Q: What is the target, and where is the site?

A: It is a secreted Streptomyces protein, or possibly one domain of it, with a site made of strands and loops rich in acidic residues. The structures and outcomes here are all computed, so experiments might tell a different story.

Q: Here is the target: MRLRRALLTLASALTLALSVSTSAYAEATGNFSYFADDNGVAVQHKLDDPPLNECVDVADDETVYVYKVQNTTDAYADVYENLTCGGTKTTLAPLSDEQPETLHIRSVRFRPTSTS

And here is the starting nanobody, numbered sequentially along its chain: QVQLQESGGGLVQPGGSLRLSCAASGRTIRPKGMGWFRQAPGKGREFVASISGSGGSTDYTDSVKGRFTISRDNAKNTMYLQMNNLKPEDTATYYCARAGFKTPPRKEGNYLHWGQGTQVTVSS

In silico complex, binder last:
């Protein structure tokens, strides 16, 4: 049996294993919290163990925003000015402090810290 | 702010059918993942079914597979749950929920908007 067949078989198995470990529903661990105004009252919201690598719209629409965001997950949180992860990006480190009220966002994407 | 309104609950005999509706309202409603959850008296809220923002992907808890069908009409911003061959163990308050992303999340804590619930009672 030629070495190329064995290597291709091993490469196929490795690719399948890597694909499973990076599936679309992989999650961060921990909470991402923020405040939104509900009829003039600040209400705290939390995402619990949010998905990795998928944009999350945390504002209802483009006319509102959320604030005092805090990333207490084990992943990077890339927060965005606009819906659908558009506009100015600010990256929040894992387990970081609550952000100033002046940081206004509409969406967030969680990115793993390990790329091995 | 997005608001969700359930309808279609009621009292039905075992083997009967009901169709639940969940209408979403707000300024700009983008198609996001949505789901149905239910809560029986004295129990925690449990996942029933979910549908992707486009409607192309669905998921069901095992006890309802083959009996319940989730669907959506994005032109009407409405999600549906067709419930056939209802059993007494399906008795619960049914809630619709809407996520912030197109793929419906596994955990109820990641749903951003919730309806008030509609009662389904399956009893002779």
């Amino acid at each position: 049996m030629r070495l190329r067949r064995a290597l291709l078989t091993l490469a196929s198995a490795l690719t399948l294993a890597l694909s499973v470990s990076t599936s679309a529903y992989a999650e961060a661990t921990g909470n991402f919290s923020y405040f939104a105004d509900d009829n003039g009252v600040a209400v705290q919201h939390k995402l619990d163990d949010p998905p990795l690598n998928e944009c999350v719209d945390v504002a209802d629409d483009e006319t509102v925003y959320v604030y005092k965001v805090q990333n207490t997950t084990d992943a990077y949180a890339d927060v965005y000015e606009n819906l659908t992860c558009g506009g100015t990006k600010t990256t929040l480190a894992p387990l970081s402090d609550e952000q100033p009220e002046t940081l206004h966002i509409r969406s967030v994407r969680f990115r793993p810290t390990s790329t091995s | 702010q997005v608001q969700l309104q359930e309808s279609g609950g009621g009292l039905v005999q075992p083997g009967g059918s009901l169709r639940l509706s969940c209408a979403a309202s707000g300024r700009t409603i983008r198609p996001k993942g949505m789901g149905w959850f239910r809560q029986a008296p004295g129990k925690g809220r449990e996942f029933v079914a979910s549908i992707s923002g486009s409607g192309g992907s669905t998921d069901y808890t095992d006890s309802v597979k083959g009996r319940f069908t989730i669907s959506r009409d994005n032109a009407k911003n409405t999600m549906y749950l067709q419930m056939n061959n209802l059993k007494p163990e399906d008795t619960a308050t049914y809630y619709c929920a809407r996520a912030g992303f197109k793929t419906p999340p596994r955990k109820e804590g990641n749903y951003l908007h919730w309806g008030q619930g509609t009662q389904v009672t399956v009893s002779s």

The first mutant swaps R to Q at position 30 and K to T at 32 in CDR1, plus F to V at 101 and K to L at 107 in CDR3. What happens?

A: Computed binding goes down. Neither design is placed reliably on the target, so contacts cannot explain it, though shedding positive charge may suit an acidic surface poorly.

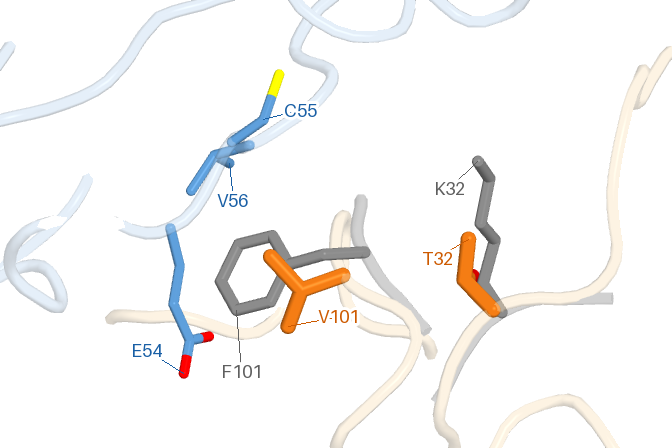
F to V at 101 and K to T at 32 near target E54, C55 and V56, with old side chains gray, new ones orange and target residues blue. Each close-up shows one of several predicted models, with close polar atoms joined by dashes; the discussion ignores those that don't recur across predictions.

Q: What about L to W at position 112, in CDR3?

A: That sends computed binding down. The placement is uncertain with either side chain, leaving the cause unknown.

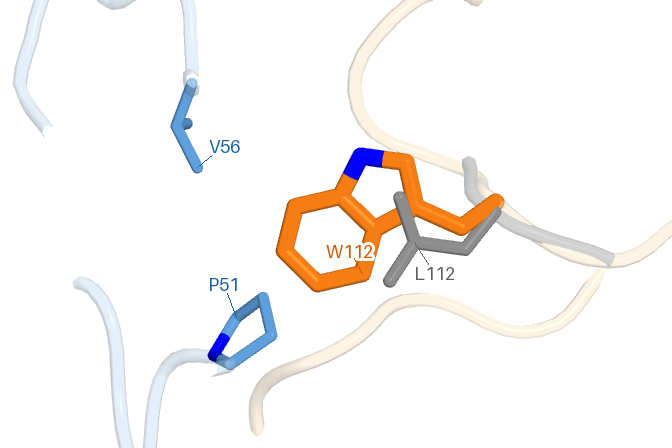
L to W at 112 near target P51 and V56.

Q: And T to H at position 28, K to Y at 32, K to V at 107 and N to R at 110?

A: Down goes computed binding again. These CDR1 and CDR3 swaps yield no dependable pose to interpret, and the start remains the parent sequence.

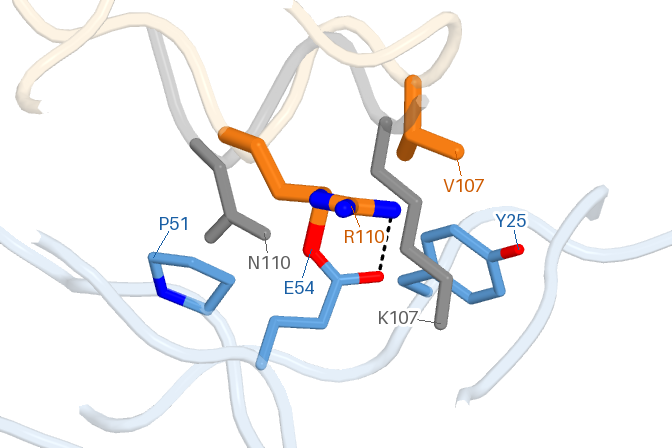
N to R at 110 and K to V at 107 near target Y25, P51 and E54.

Q: Next come K to V at position 32, F to W at 101, K to T at 102 and K to R at 107.

A: Computed binding goes up sharply, and this becomes the parent sequence. A defined pose emerges, with binder W101 lying against target P51, E54 and V56. Binder T102 hydrogen-bonds to target E54 through backbone and side chain, while binder R107 forms salt bridges with target E27 and D49. V32 makes no lasting contact. Hydroxyl and guanidinium groups both suit carboxylates, but no swap can be credited alone.

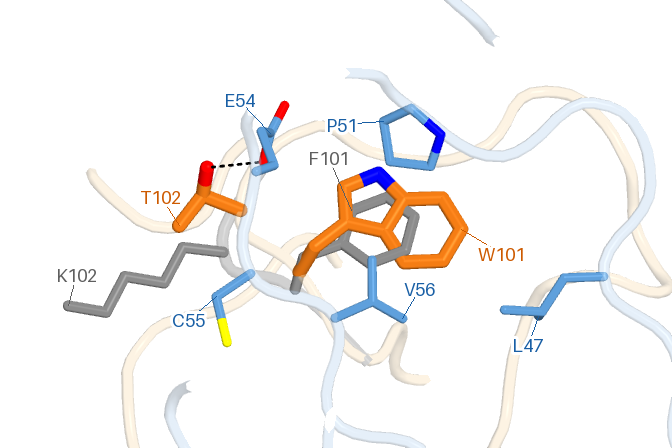
F to W at 101 and K to T at 102 near target P51, E54 and V56.

Q: How about R to K at position 30, T to K at 103 and N to Y at 110?

A: Computed binding goes far down, and the pose becomes unreliable. In the parent, binder R30 pairs with target D57, T103 hydrogen-bonds to target E54, and N110 to the backbone of target D48. The replacements may not reproduce that geometry.

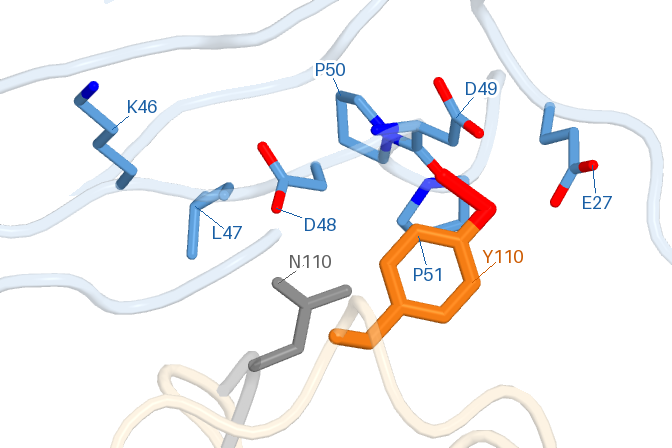
N to Y at 110 near target L47, D48 and D49.

Q: Suppose we swap R to S at position 30, G to F at 100, G to D at 109 and N to S at 110.

A: Computed binding goes down steeply, with no trustworthy placement. The parent's G100 makes a backbone hydrogen bond to the backbone of target D57, an approach that a ring could obstruct. Losing arginine and adding aspartate may also hurt near so many acids.

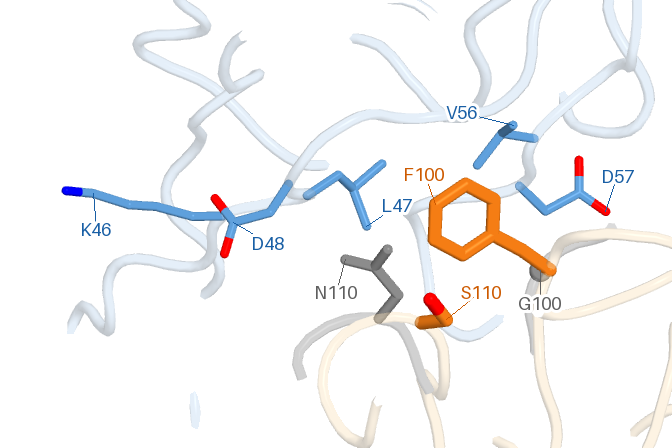
G to F at 100 and N to S at 110 near target L47, D48 and D57.

Q: What does R to S at position 107 do alone?

A: It takes computed binding a long way down. The arginine pairs with target E27 and D49 and rests against D48. Short, neutral serine cannot form those salt bridges, which probably explains why the pose is lost.

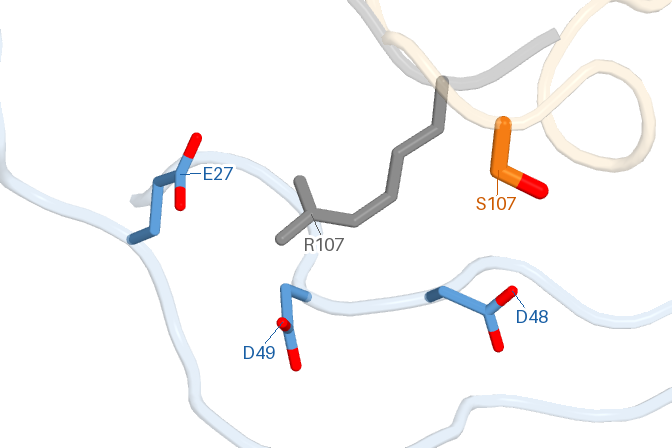
R to S at 107 near target E27, D48 and D49.

Q: And W to Y at position 101, T to N at 102, P to L at 104 and N to S at 110?

A: Computed binding goes down heavily, and the placement is in doubt. P104 has no stable target contact in the parent, but the other swaps alter the ring over target P51 and the hydrogen-bond partners of target E54 and D48. Any could be responsible.

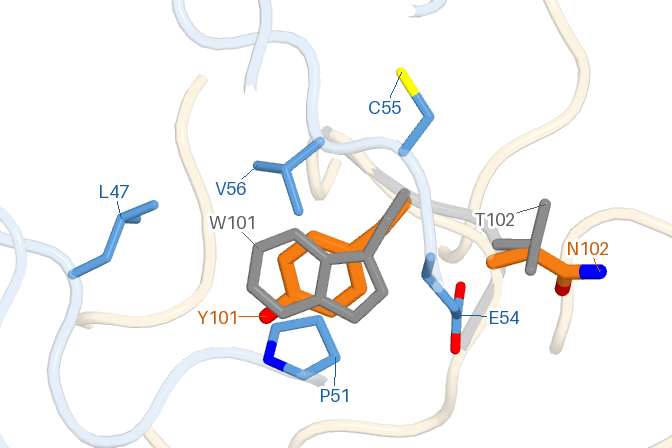
W to Y at 101 and T to N at 102 near target P51, E54 and V56.

Q: What about just W to F at position 101?

A: Here computed binding goes down. The smaller ring still meets target P51, E54 and V56, but the pose shifts. Binder Q1, R27 and N110 lose contacts with target D61, E62 and L47, respectively, so the cost may lie elsewhere in the interface.

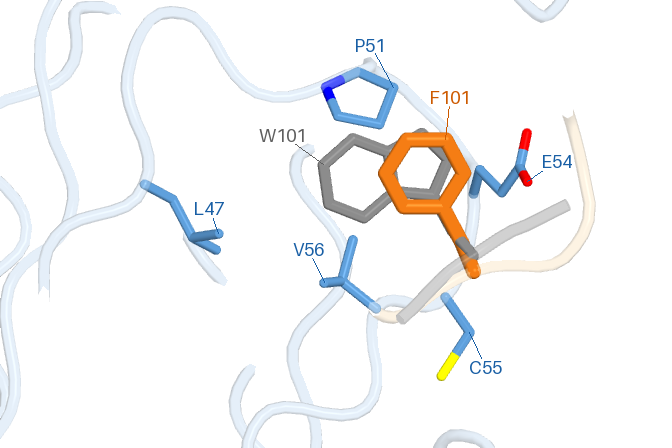
W to F at 101 near target P51, E54 and V56.

Q: Now take R to H at position 107, G to S at 109 and L to F at 112.

A: Computed binding goes far down, leaving no credible pose. The parent's G109 and L112 only graze the target, whereas R107 supplies salt bridges. Given the serine result at 107, the shorter, mostly neutral histidine is a likely suspect.

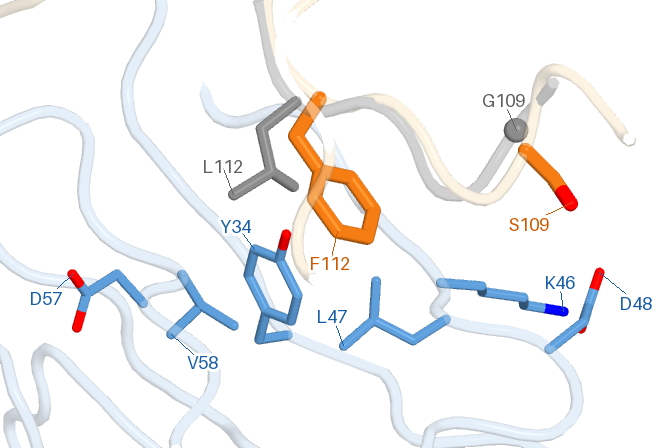
L to F at 112 and G to S at 109 near target K46, D48 and V58.

Q: What follows from P to S at position 105, in CDR3?

A: Computed binding goes down sharply, and the pose is no longer dependable. The proline has no persistent target contact, so contacts offer no explanation. An effect on loop shape is possible.

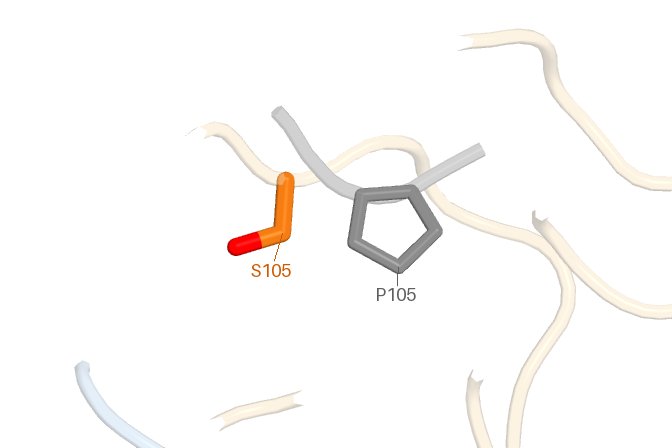
P to S at 105, with no target residue close enough to draw.

Q: And T to S at position 28, G to Y at 100, T to E at 102 and T to S at 103?

A: By a wide margin, computed binding goes down, and the placement turns uncertain. The parent's T28 only brushes target E62, but T102 and T103 both hydrogen-bond to target E54. Glutamate could repel that acid, and tyrosine could crowd the backbone pairing with target D57.

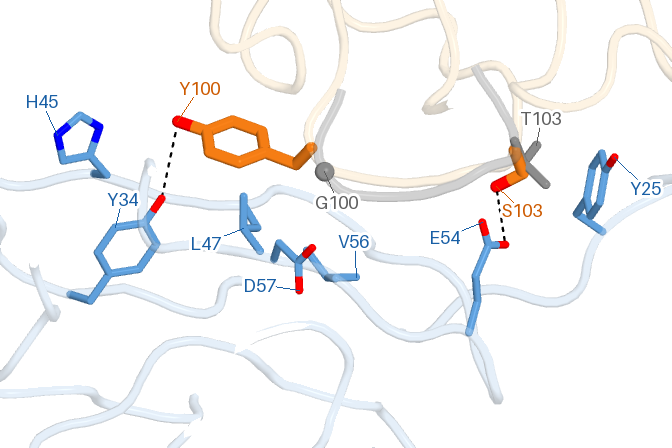
G to Y at 100 and T to S at 103 near target Y25, E54 and D57.

Q: Consider V to K at position 32, W to F at 101 and G to S at 109.

A: Computed binding goes up greatly, giving a new parent sequence. Binder K32 gains a salt bridge to target D57, and S109 a hydrogen bond to target D48, while F101 keeps the ring contacts. As the pose shifts, binder L112 settles against target V58 and T103 lets go of target E54. Since phenylalanine alone lowers predicted binding, the new polar contacts plausibly drive the gain.

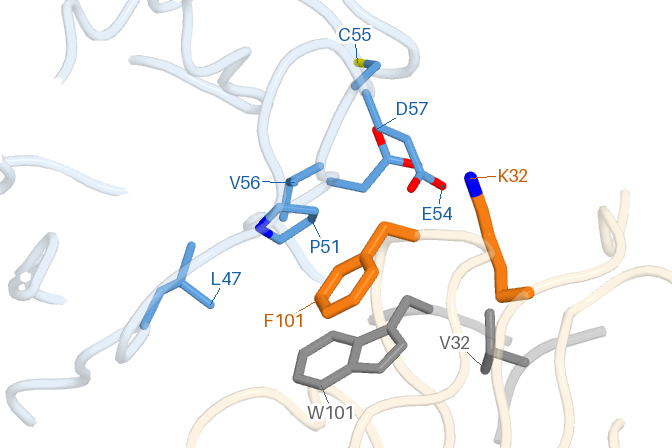
W to F at 101 and V to K at 32 near target P51, V56 and D57.

Q: What about D to E at position 59 in CDR2, with G to H at 100, T to D at 103 and L to S at 112?

A: Computed binding goes far down. Position 59 makes no steady contact either way. Binder H100 leans on target L47 instead of bonding to D57, and positions 103 and 112 lose their hold on target Y25 and V58. The binder shifts and its K32 salt bridge disappears, so several losses probably contribute.

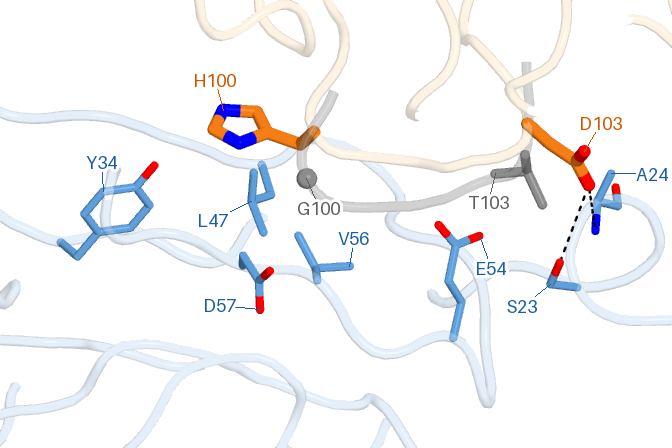
G to H at 100 and T to D at 103 near target L47, E54 and D57.

Q: And T to R at position 102?

A: With that, computed binding goes down strongly. Threonine's hydrogen bonds to target E54 vanish, and arginine finds no lasting partner. The pose moves, also breaking the salt bridge from binder R27 to target E62. A compact fit seems to matter more here than opposite charge.

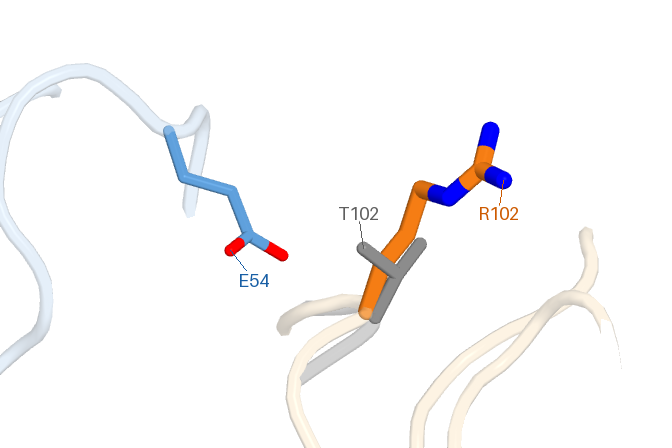
T to R at 102 near target E54.

Q: How does P to S at position 105 fare in this parent?

A: Computed binding goes up, and the swap is kept. Neither residue steadily touches the target, but binder T102 now also nestles against target E54. The loop may adjust indirectly, in a way that depends on the surrounding sequence.

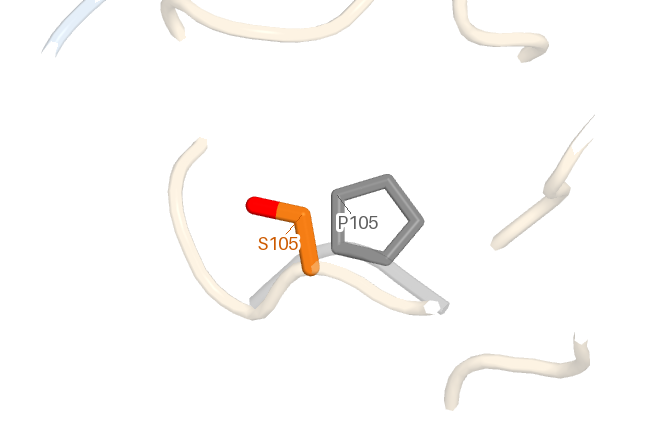
P to S at 105, with no target residue nearby to show.

Q: What of P to Q at position 104, R to T at 107, N to S at 110 and L to R at 112?

A: Computed binding goes down a great deal, without a reliable pose. In the parent, these positions respectively contact target Y25, D49, D48 and V58. Losing the salt bridge at 107 and placing a charge against nonpolar V58 could both hurt.

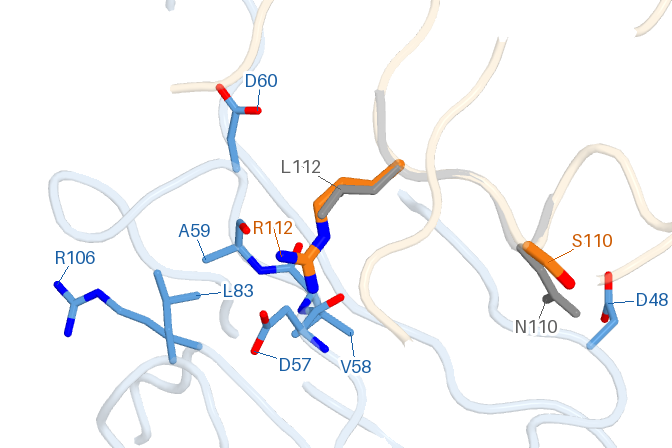
L to R at 112 and N to S at 110 near target D48, V58 and A59.

Q: Which design comes out best overall?

A: The parent carrying S105, whose computed binding is far above the start's: QVQLQESGGGLVQPGGSLRLSCAASGRTIRPKGMGWFRQAPGKGREFVASISGSGGSTDYTDSVKGRFTISRDNAKNTMYLQMNNLKPEDTATYYCARAGFTTPSRRESNYLHWGQGTQVTVSS

Its net swaps are K to T at position 102, P to S at 105, K to R at 107 and G to S at 109.

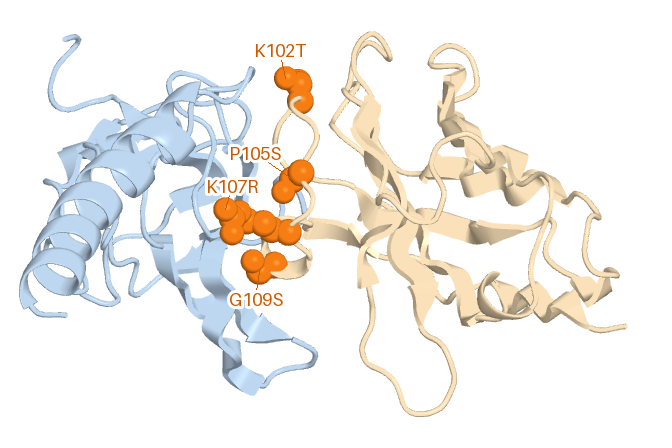
The final complex, with the target pale blue, the binder pale orange and side chains differing from the start as orange spheres.

Q: So what does this target want from a binder?

A: The predictions favor precisely placed partners for its acids. Single swaps support binder R107 beside target D49 and compact T102 at target E54. The modelled interface also pairs binder K32 with target D57 and R27 with E62, while binder S109 and N110 hydrogen-bond to target D48, and H113 to D60.

Among these polar contacts, the predictions favor an aromatic ring at binder 101 over target P51 and V56, leucine at 112 against target V58 and A59, and glycine at 100 for backbone pairing with target D57. They argue against a short neutral residue at 107 or arginine at 102 and, less certainly, against bulk at 100 or added acids in CDR3.